Side-chain recognition between a nanobody and the hydrolase YfiT

A tryptophan set in a loop was the most distinctive residue of the site studied on YfiT, a metal-dependent hydrolase from Planctomycetota. The rest of the site combined acidic loop residues with helices bearing histidines, phenylalanines and other charged and polar side chains.

The target sequence was: MSADQLIERYLAGPALLRQAVAGMTREQLLARPVAGKWSTLELVAHIADFEPVYLDRMKRTIAQHEPTMFSGDPDLFASKLAYHERDLEEELNLIAACRTHMGRILKTLPADAFHRCGIHTENGPMTLEKILTNIANHIPHHLPFVQEKRQALGV

The starting nanobody was: QWQLVESGGGLVQAGGSLRLSCTASGFTFRLPNMGWYRQTAGNEREWVALITYDGETSYADSVKGRFTISRDNAKNTVYLQMNSLKPEDTAVYYCTAGAGIERRFRGQEDWGQGTPVTVSS

Structure prediction before any mutation:
């Protein structure tokens, strides 16, 4: 997939998530209808929390030689960062703003910039292309789980 | 939520091959990221392979060049072709749905029951 196609997918993600959660009430967003799984609101908060993480990874990989990229712990973030207190619209706006902002930067890059690497503490070297691929896929990856929760709730 | 059923495990001699399958039942949507982990008694689950919903693959260093993950979205099935098996590959192999790119175990993935693989020397 070309860099332009990856950037296009990345920028399309926020609208897909917004559509997937459209019409859900606060009660439905907070509900945990699938045993052992996050609520829809927690899932959106998880997506939102990794947006700044990936902004930092991409920016440092562009600007610095082989920067360190620390792993995240999604379950620890969910337990410690007040996921039940999040506001859906604020989370969706954060996701959209992060991607609009980063997309503007990514569109300026020459093709060879996407071969630059950061060093993930668990995964080792990762190119900017791979980092972008991972975050561009993050929303599509989670959409089936949103639909699973909606189906369980009957909405 | 969908259910994951692994199959294809068994006893094989070192140097042999096995193909593991993982079929999602009750699933009505495009399969998410899918993965394989393995576990020996008394140890944490070890990541083996990941295939993204759009078909990109990645592997643990210990299995690169020997194992191949693939997916058949029409059959809601993910495969792990394991070649050149070693006694160290002996483990219970678990299929996961919703495996993220952060390789740490996370409590939000769906897991199968596991399929045991024994590689004899």
């Amino acid at each position: 997939m070309s860099a332009d196609q990856l950037i296009e997918r990345y920028l399309a993600g926020p609208a897909l998530l917004r559509q997937a959660v459209a019409g859900m009430t606060r009660e439905q967003l907070l509900a945990r209808p699938v045993a052992g799984k996050w609520s829809t609101l927690e899932l959106v908060a998880h997506i939102a929390d990794f947006e700044p993480v990936y902004l930092d990874r991409m920016k440092r990989t562009i600007a610095q030689h082989e920067p360190t990229m620390f792993s995240g712990d999604p379950d620890l973030f969910a337990s410690k960062l007040a996921y039940h207190e999040r506001d859906l619209e604020e989370e969706l706006n954060l996701i959209a703003a992060c991607r609009t902002h980063m997309g503007r930067i990514l569109k300026t890059l020459p093709a060879d910039a996407f071969h630059r690497c950061g060093i993930h503490t668990e995964n080792g070297p990762m190119t900017l292309e791979k980092i972008l691929t991972n975050i561009a896929n993050h929303i599509p990856h989670h959409l089936p789980f949103v639909q699973e929760k909606r189906q369980a709730l009957g909405v | 939520q969908w259910q994951l059923v692994e199959s294809g495990g068994g006893l094989v001699q070192a140097g042999g091959s096995l193909r593991l399958s993982c079929t999602a039942s009750g699933f009505t949507f495009r399969l998410p990221n899918m993965g394989w982990y393995r576990q020996t008694a008394g140890n944490e689950r070890e990541w083996v392979a990941l295939i993204t919903y759009d078909g990109e693959t990645s592997y643990a260093d210990s299995v690169k060049g020997r194992f191949t993950i693939s997916r058949d979205n029409a059959k809601n099935t993910v495969y792990l072709q394991m070649n050149s098996l070693k006694p160290e590959d002996t483990a219970v192999y678990y299929c996961t749905a919703g495996a993220g790119i952060e390789r740490r175990f996370r409590g939000q993935e769906d897991w199968g029951q596991g399929t045991p693989v024994t590689v004899s020397s």

All structures and effects described here came from computational prediction and assessment of the modelled interface, and none was measured. Residues are numbered sequentially along each chain, without an antibody numbering scheme. Each mutation was made in the best design so far, called the reference, and compared with it.

The first step, p.Pro32Tyr in CDR1, was predicted to be beneficial. The proline had rested against target Phe145, whereas the tyrosine lay against target Asn137 and His141, and the nanobody shifted its pose. New hydrogen bonds joined the binder's Leu31 backbone to target Asn137 and binder Asn33 to target Asn134, while binder Trp2 moved from target Phe145 to His141. Binder Phe29 left target Gln147, and the Asn33 backbone lost its bond to target His141. The gain may therefore have reflected the reseating of CDR1 as much as the new ring. Tyr32 was carried forward.

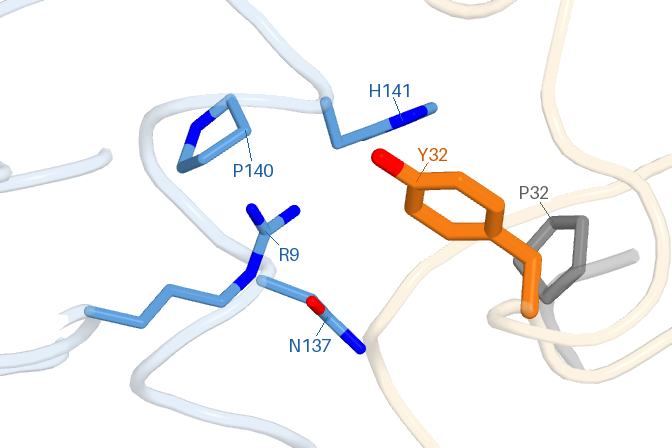
The p.Pro32Tyr site is shown with the old binder laid onto the new pose, the old side chain in gray, the new one in orange, and target Arg9, Asn137, Pro140 and His141 in blue. The close-ups each come from a single predicted structure, whose polar contacts are dashed; the discussion ignores those that don't recur across predictions.

With p.Gly107Asn in CDR3, predicted binding was improved. Glycine had offered only a backbone hydrogen bond to target Asp75. Asparagine preserved that bond and added a side chain that leaned on the target's loop tryptophan, Trp38. Binder Phe105 also reached Trp38 as binder Gln108 withdrew from it, and binder Ala99 met target His138. A modest polar side chain apparently let CDR3 settle more favorably around the indole ring. This variant became the reference.

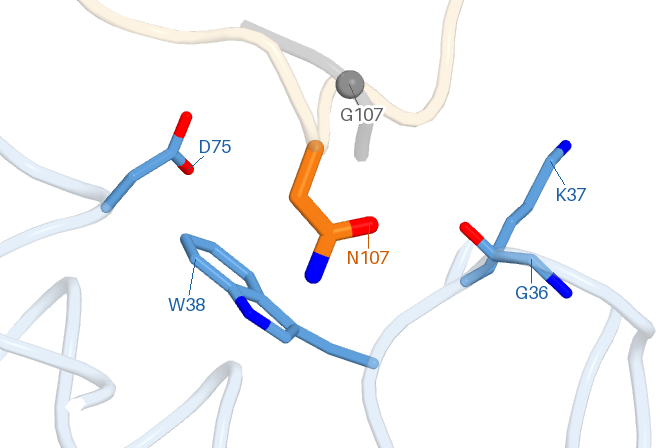
The p.Gly107Asn site is shown with target Gly36, Lys37, Trp38 and Asp75.

The CDR2 mutation p.Tyr53Ala was predicted to be strongly deleterious. In the reference, the tyrosine lay along target Lys130 and Thr133 and formed a hydrogen bond with the threonine. With alanine, the nanobody could not be placed reliably on the target. A methyl group has neither the surface of a ring nor its hydroxyl, so CDR2 probably lost an important support on this helix. Tyr53 was retained.

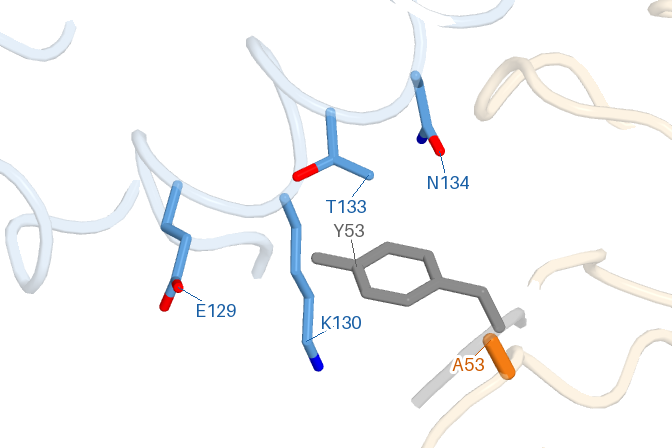
Target Glu129, Lys130, Thr133 and Asn134 are drawn around p.Tyr53Ala.

Predicted binding was reduced by p.Tyr32Trp in CDR1. The reference tyrosine touched target Asn137 and His141 and was hydrogen-bonded to the His141 backbone. Tryptophan covered the same residues and reached target Pro140, but it lacked the hydrogen bond, and binder Asn107 lost contact with target Trp38. Since tyrosine outranked both proline and tryptophan, the position seemed to suit a medium-sized ring with a polar tip. Tyr32 stayed.

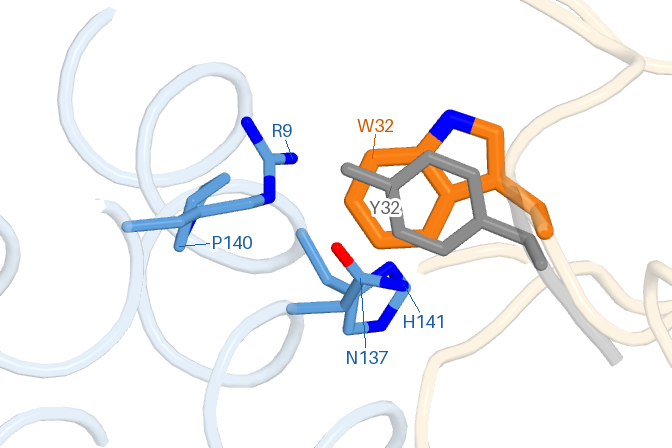
The p.Tyr32Trp site appears beside target Arg9, Asn137, Pro140 and His141.

The next step, p.Arg103Leu in CDR3, was predicted to be deleterious. Arginine had stretched along target Glu122, forming hydrogen bonds with its backbone and with target Asn123. Leucine made no persistent contact with the target. Its binder neighbors suffered too, as Glu102 lost a bond to the backbone of target Gly72 and Arg104 no longer rested on target Asp73. A shorter, nonpolar side chain was presumably a poor match for this polar loop, and the arginine was kept.

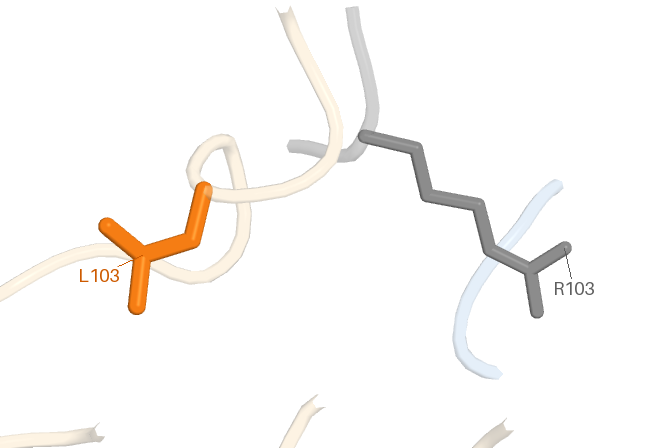
The p.Arg103Leu site is shown with the old binder laid onto the new pose and no target residue near enough to be drawn.

After p.Asn107Leu in CDR3, predicted binding was greatly reduced. Leucine still touched target Trp38 and also pressed against Asp75, but the backbone hydrogen bond to Asp75, which both glycine and asparagine had made, was gone. Binder Phe105 also came away from target Trp38 and Pro74. Although close to asparagine in size, leucine put a branched hydrocarbon beside a carboxylate, which may have displaced this part of CDR3. The reference kept Asn107.

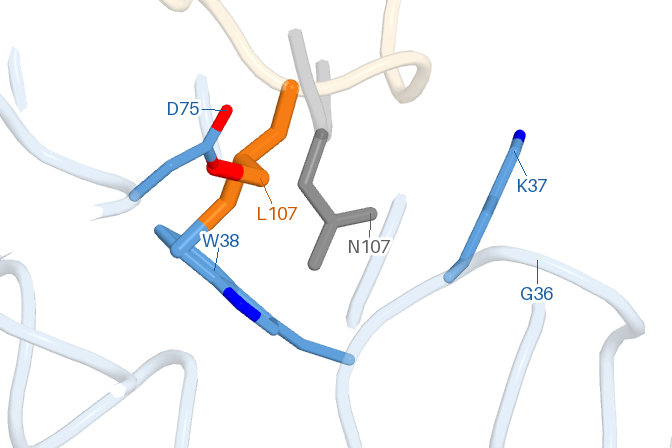
Target Gly36, Lys37, Trp38 and Asp75 are shown around p.Asn107Leu.

The mutation p.Arg103Asn in CDR3 was predicted to be severely deleterious. Where arginine had engaged target Glu122 and Asn123, the asparagine variant yielded no trustworthy model of the complex. Taken with the leucine result, this suggested that the position needed reach as well as hydrogen-bond donors. The contacts did not explain why asparagine fared worse than leucine. Arg103 remained.

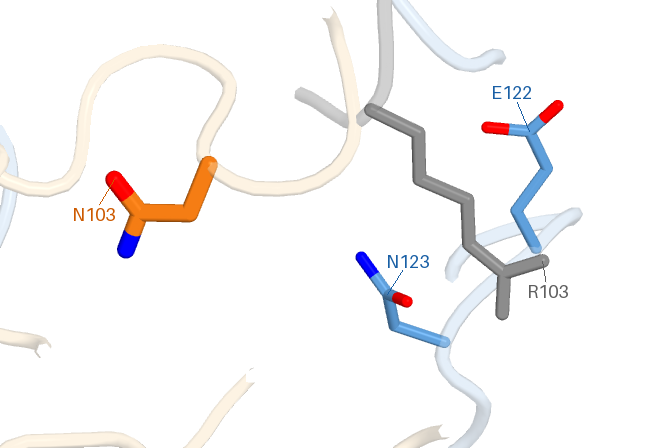
The p.Arg103Asn variant is laid onto the earlier design's pose, beside target Glu122 and Asn123.

Predicted binding was sharply reduced by p.Arg106Leu, also in CDR3. This arginine had held target Asp75 through both a backbone hydrogen bond and a salt bridge. With leucine, the binding orientation was too uncertain for contacts to be assigned. Removal of the positive charge facing the aspartate was a likely cause, and the mutation was set aside.

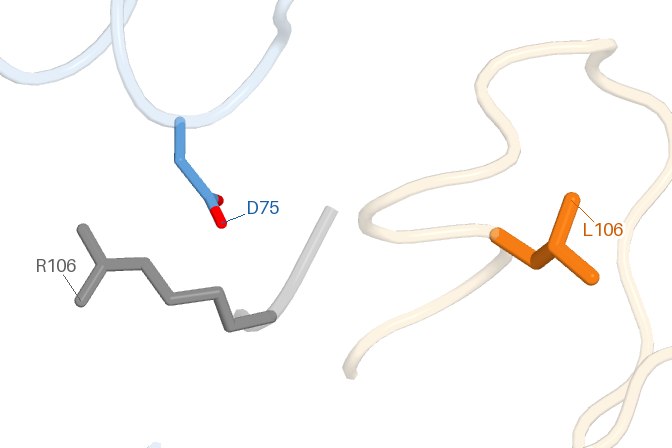
The p.Arg106Leu variant is laid onto the earlier design's pose, beside target Asp75.

At the adjacent CDR3 position, p.Phe105Ile was predicted to be deleterious. The phenyl ring had spanned target Trp38, His46 and Pro74, of which isoleucine reached only the proline. Binder Arg103 gained a salt bridge to target Glu122, but in CDR1, Tyr32 parted from target Asn137 and Asn33 lost its bond to target Asn134. Hydrophobicity alone seemed insufficient, probably because a broad, flat ring fitted this cluster of cyclic side chains better than a branched chain did. Phe105 was retained.

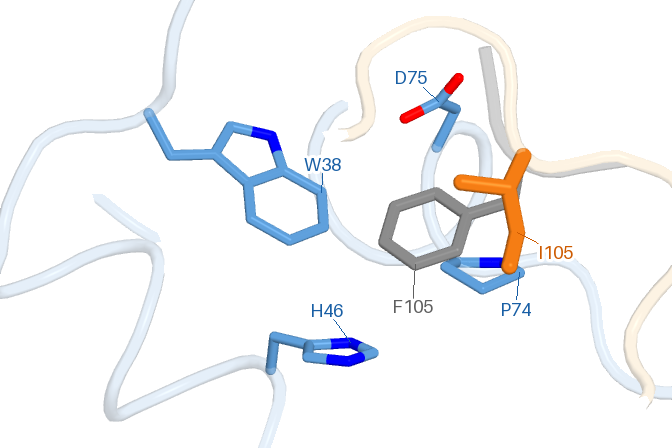
The p.Phe105Ile site is shown with target Trp38, His46, Pro74 and Asp75.

In CDR2, p.Ser58Asn was predicted to be beneficial. Serine had formed a hydrogen bond with target Asn123. The longer asparagine bonded to that residue's backbone and also lay against it, with no contact changes noted elsewhere. The extra reach of the amide plausibly gave a closer fit to the loop while keeping the contact polar. Asn58 joined Tyr32 and Asn107 in the reference.

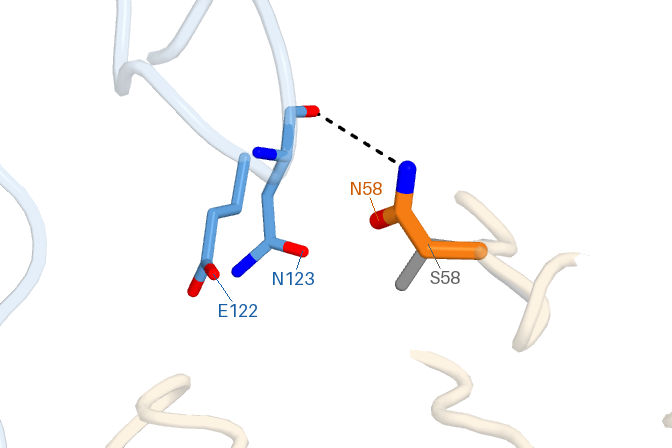
Target Glu122 and Asn123 are drawn beside p.Ser58Asn.

Predicted binding was essentially unchanged by p.Glu109His in CDR3. Glutamate had touched target Lys37, Leu43 and Phe145 and formed a salt bridge with Lys149, but it also sat near the like charge of target Glu148. Histidine kept only the backbone hydrogen bond to Lys37. Elsewhere, binder Asn107 lost its contact with target Trp38 and its backbone bond to Asp75, while binder Arg104 gained a backbone bond to Asp75 and binder Phe105 reached target His142. These gains and the relief of repulsion may have offset the losses. The reference was left as it was.

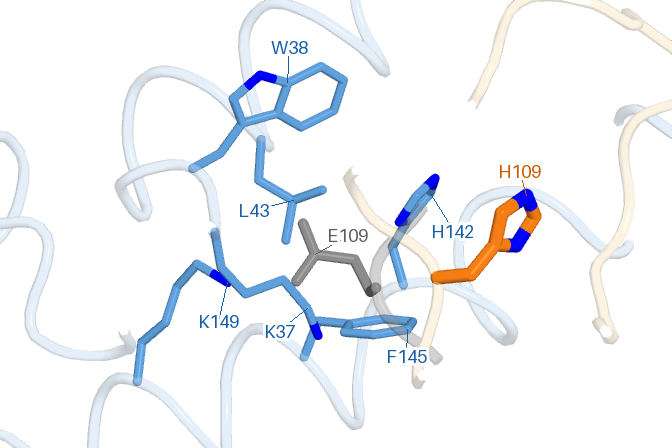
The p.Glu109His site appears with target Lys37, Trp38, Leu43, His142, Phe145 and Lys149.

The CDR3 charge reversal p.Arg106Asp was predicted to be strongly deleterious. The salt bridge and backbone bond to target Asp75 disappeared, and the new aspartate lay against target His46 and Pro74 instead. Binder Ile101 found new partners in target Tyr54 and Arg57, but binder Asn58 lost its hold on target Asn123. With both a neutral and an acidic replacement faring so poorly, a positive charge opposite Asp75 appeared to be important. Arg106 stayed.

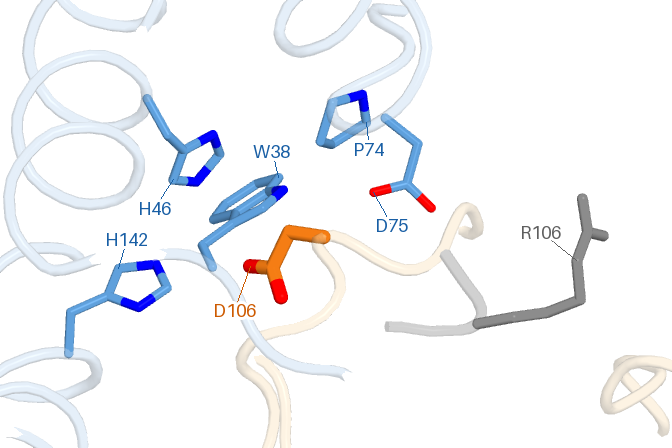
The p.Arg106Asp site is shown with the old binder laid onto the new pose, among target Trp38, His46, Pro74, Asp75 and His142.

When p.Asn107Leu was made in the reference that now carried Asn58, predicted binding was again greatly reduced. Here binder Asn107 had bonded to target Asp75 through its side chain as well as its backbone. Leucine touched target Trp38 and Asp75 without either bond, and binder Phe105 once more left Trp38. New contacts, including a salt bridge from binder Asp110 to target Lys37, did not compensate. The repeat supported the inference that hydrogen bonding to Asp75 mattered more than added nonpolar surface, and Asn107 was kept.

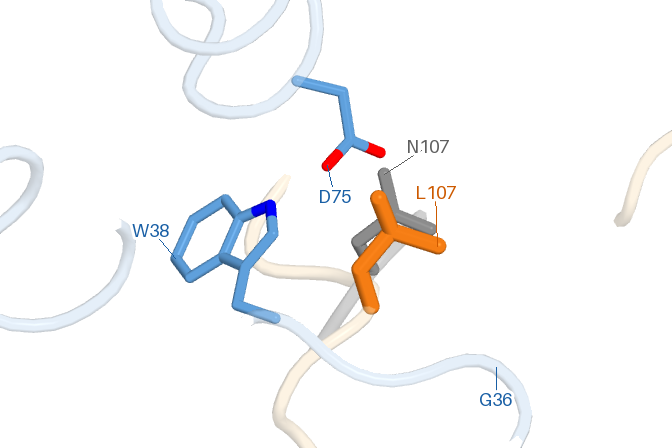
Target Gly36, Trp38 and Asp75 are drawn around p.Asn107Leu.

Near the end of CDR3, p.Asp110Tyr was predicted to be deleterious. Aspartate and tyrosine both rested on target Phe145, so the ring acquired no new partner. The neighboring binder Glu109 moved away from the like charge of target Glu148, but it also ceased to lie against target Lys37. The added bulk may have disturbed its surroundings for little return. The mutation was not carried forward.

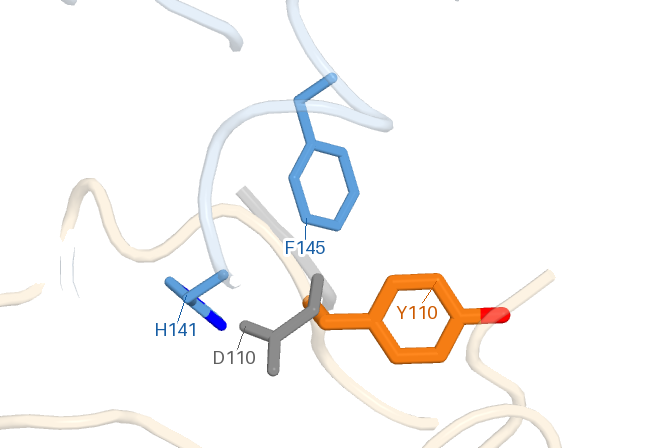
The p.Asp110Tyr site is shown with target His141 and Phe145.

With p.Ala99Gly in CDR3, predicted binding was severely reduced. The alanine had nestled against target Asn137 and His138, and without its methyl group no dependable arrangement of the complex emerged. Glycine both removes packing surface and frees the backbone, and either effect could have been responsible. Ala99 was retained.

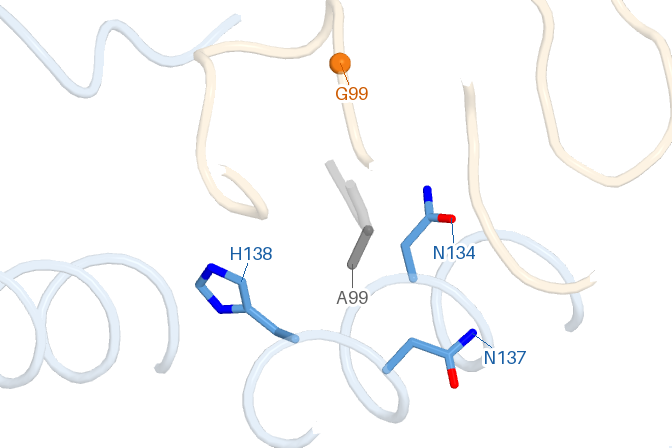
The p.Ala99Gly variant is laid onto the earlier design's pose, beside target Asn134, Asn137 and His138.

The CDR3 mutation p.Asp110Phe was predicted to be deleterious. Phenylalanine touched target Phe145 just as aspartate had, while binder Trp2 lost contact with target His141 and binder Tyr32 with target Asn137. Both aromatic replacements thus cost contacts elsewhere, which pointed to ring bulk or the loss of charge more than to the tyrosine hydroxyl. Asp110 remained.

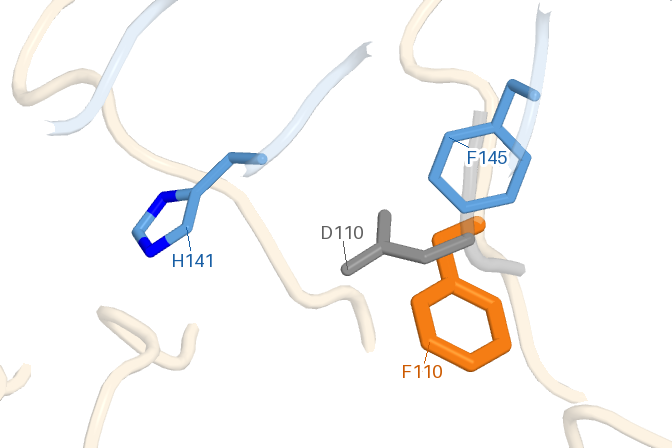
Target His141 and Phe145 are drawn beside p.Asp110Phe.

The best design overall was p.Pro32Tyr + p.Ser58Asn + p.Gly107Asn. Its predicted binding was greatly improved over the start, although its interface was modelled with only moderate confidence.

Its sequence was: QWQLVESGGGLVQAGGSLRLSCTASGFTFRLYNMGWYRQTAGNEREWVALITYDGETNYADSVKGRFTISRDNAKNTVYLQMNSLKPEDTAVYYCTAGAGIERRFRNQEDWGQGTPVTVSS

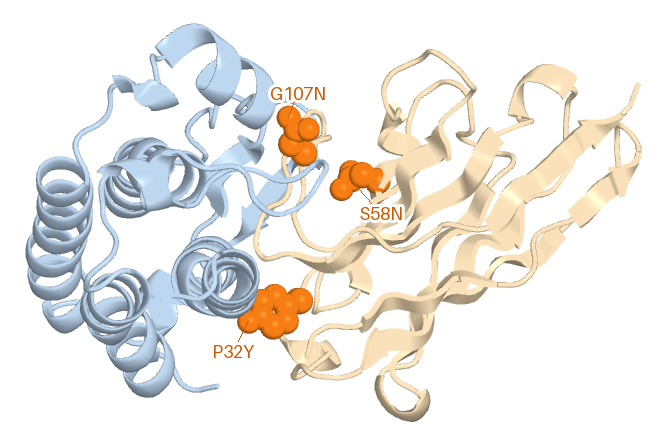
The whole final complex is shown with the target in pale blue, the binder in pale orange, and the side chains that differ from the start as orange spheres.

The predictions favored a binder whose CDR3 matched the target's loops in both shape and polarity. This meant a long hydrogen-bond donor, Arg103, at target Glu122 and Asn123, and a flat ring, Phe105, among target Trp38, His46 and Pro74. Target Asp75 was best served by the positive charge of binder Arg106 together with the compact amide of Asn107, which also leaned on Trp38. Against the target's helical surface from Lys130 to His141, the models preferred tyrosines at binder positions 32 and 53 and the small methyl group of Ala99, while binder Asn58 fitted target Asn123 better than serine did.

Binder position 109 tolerated histidine in place of glutamate. The changes the predictions argued against were trimming Tyr53 or Ala99, replacing Arg103 or Arg106 with shorter side chains lacking positive charge, putting branched aliphatic residues at 105 or 107, and adding aromatic bulk as tryptophan at 32 or a ring at 110.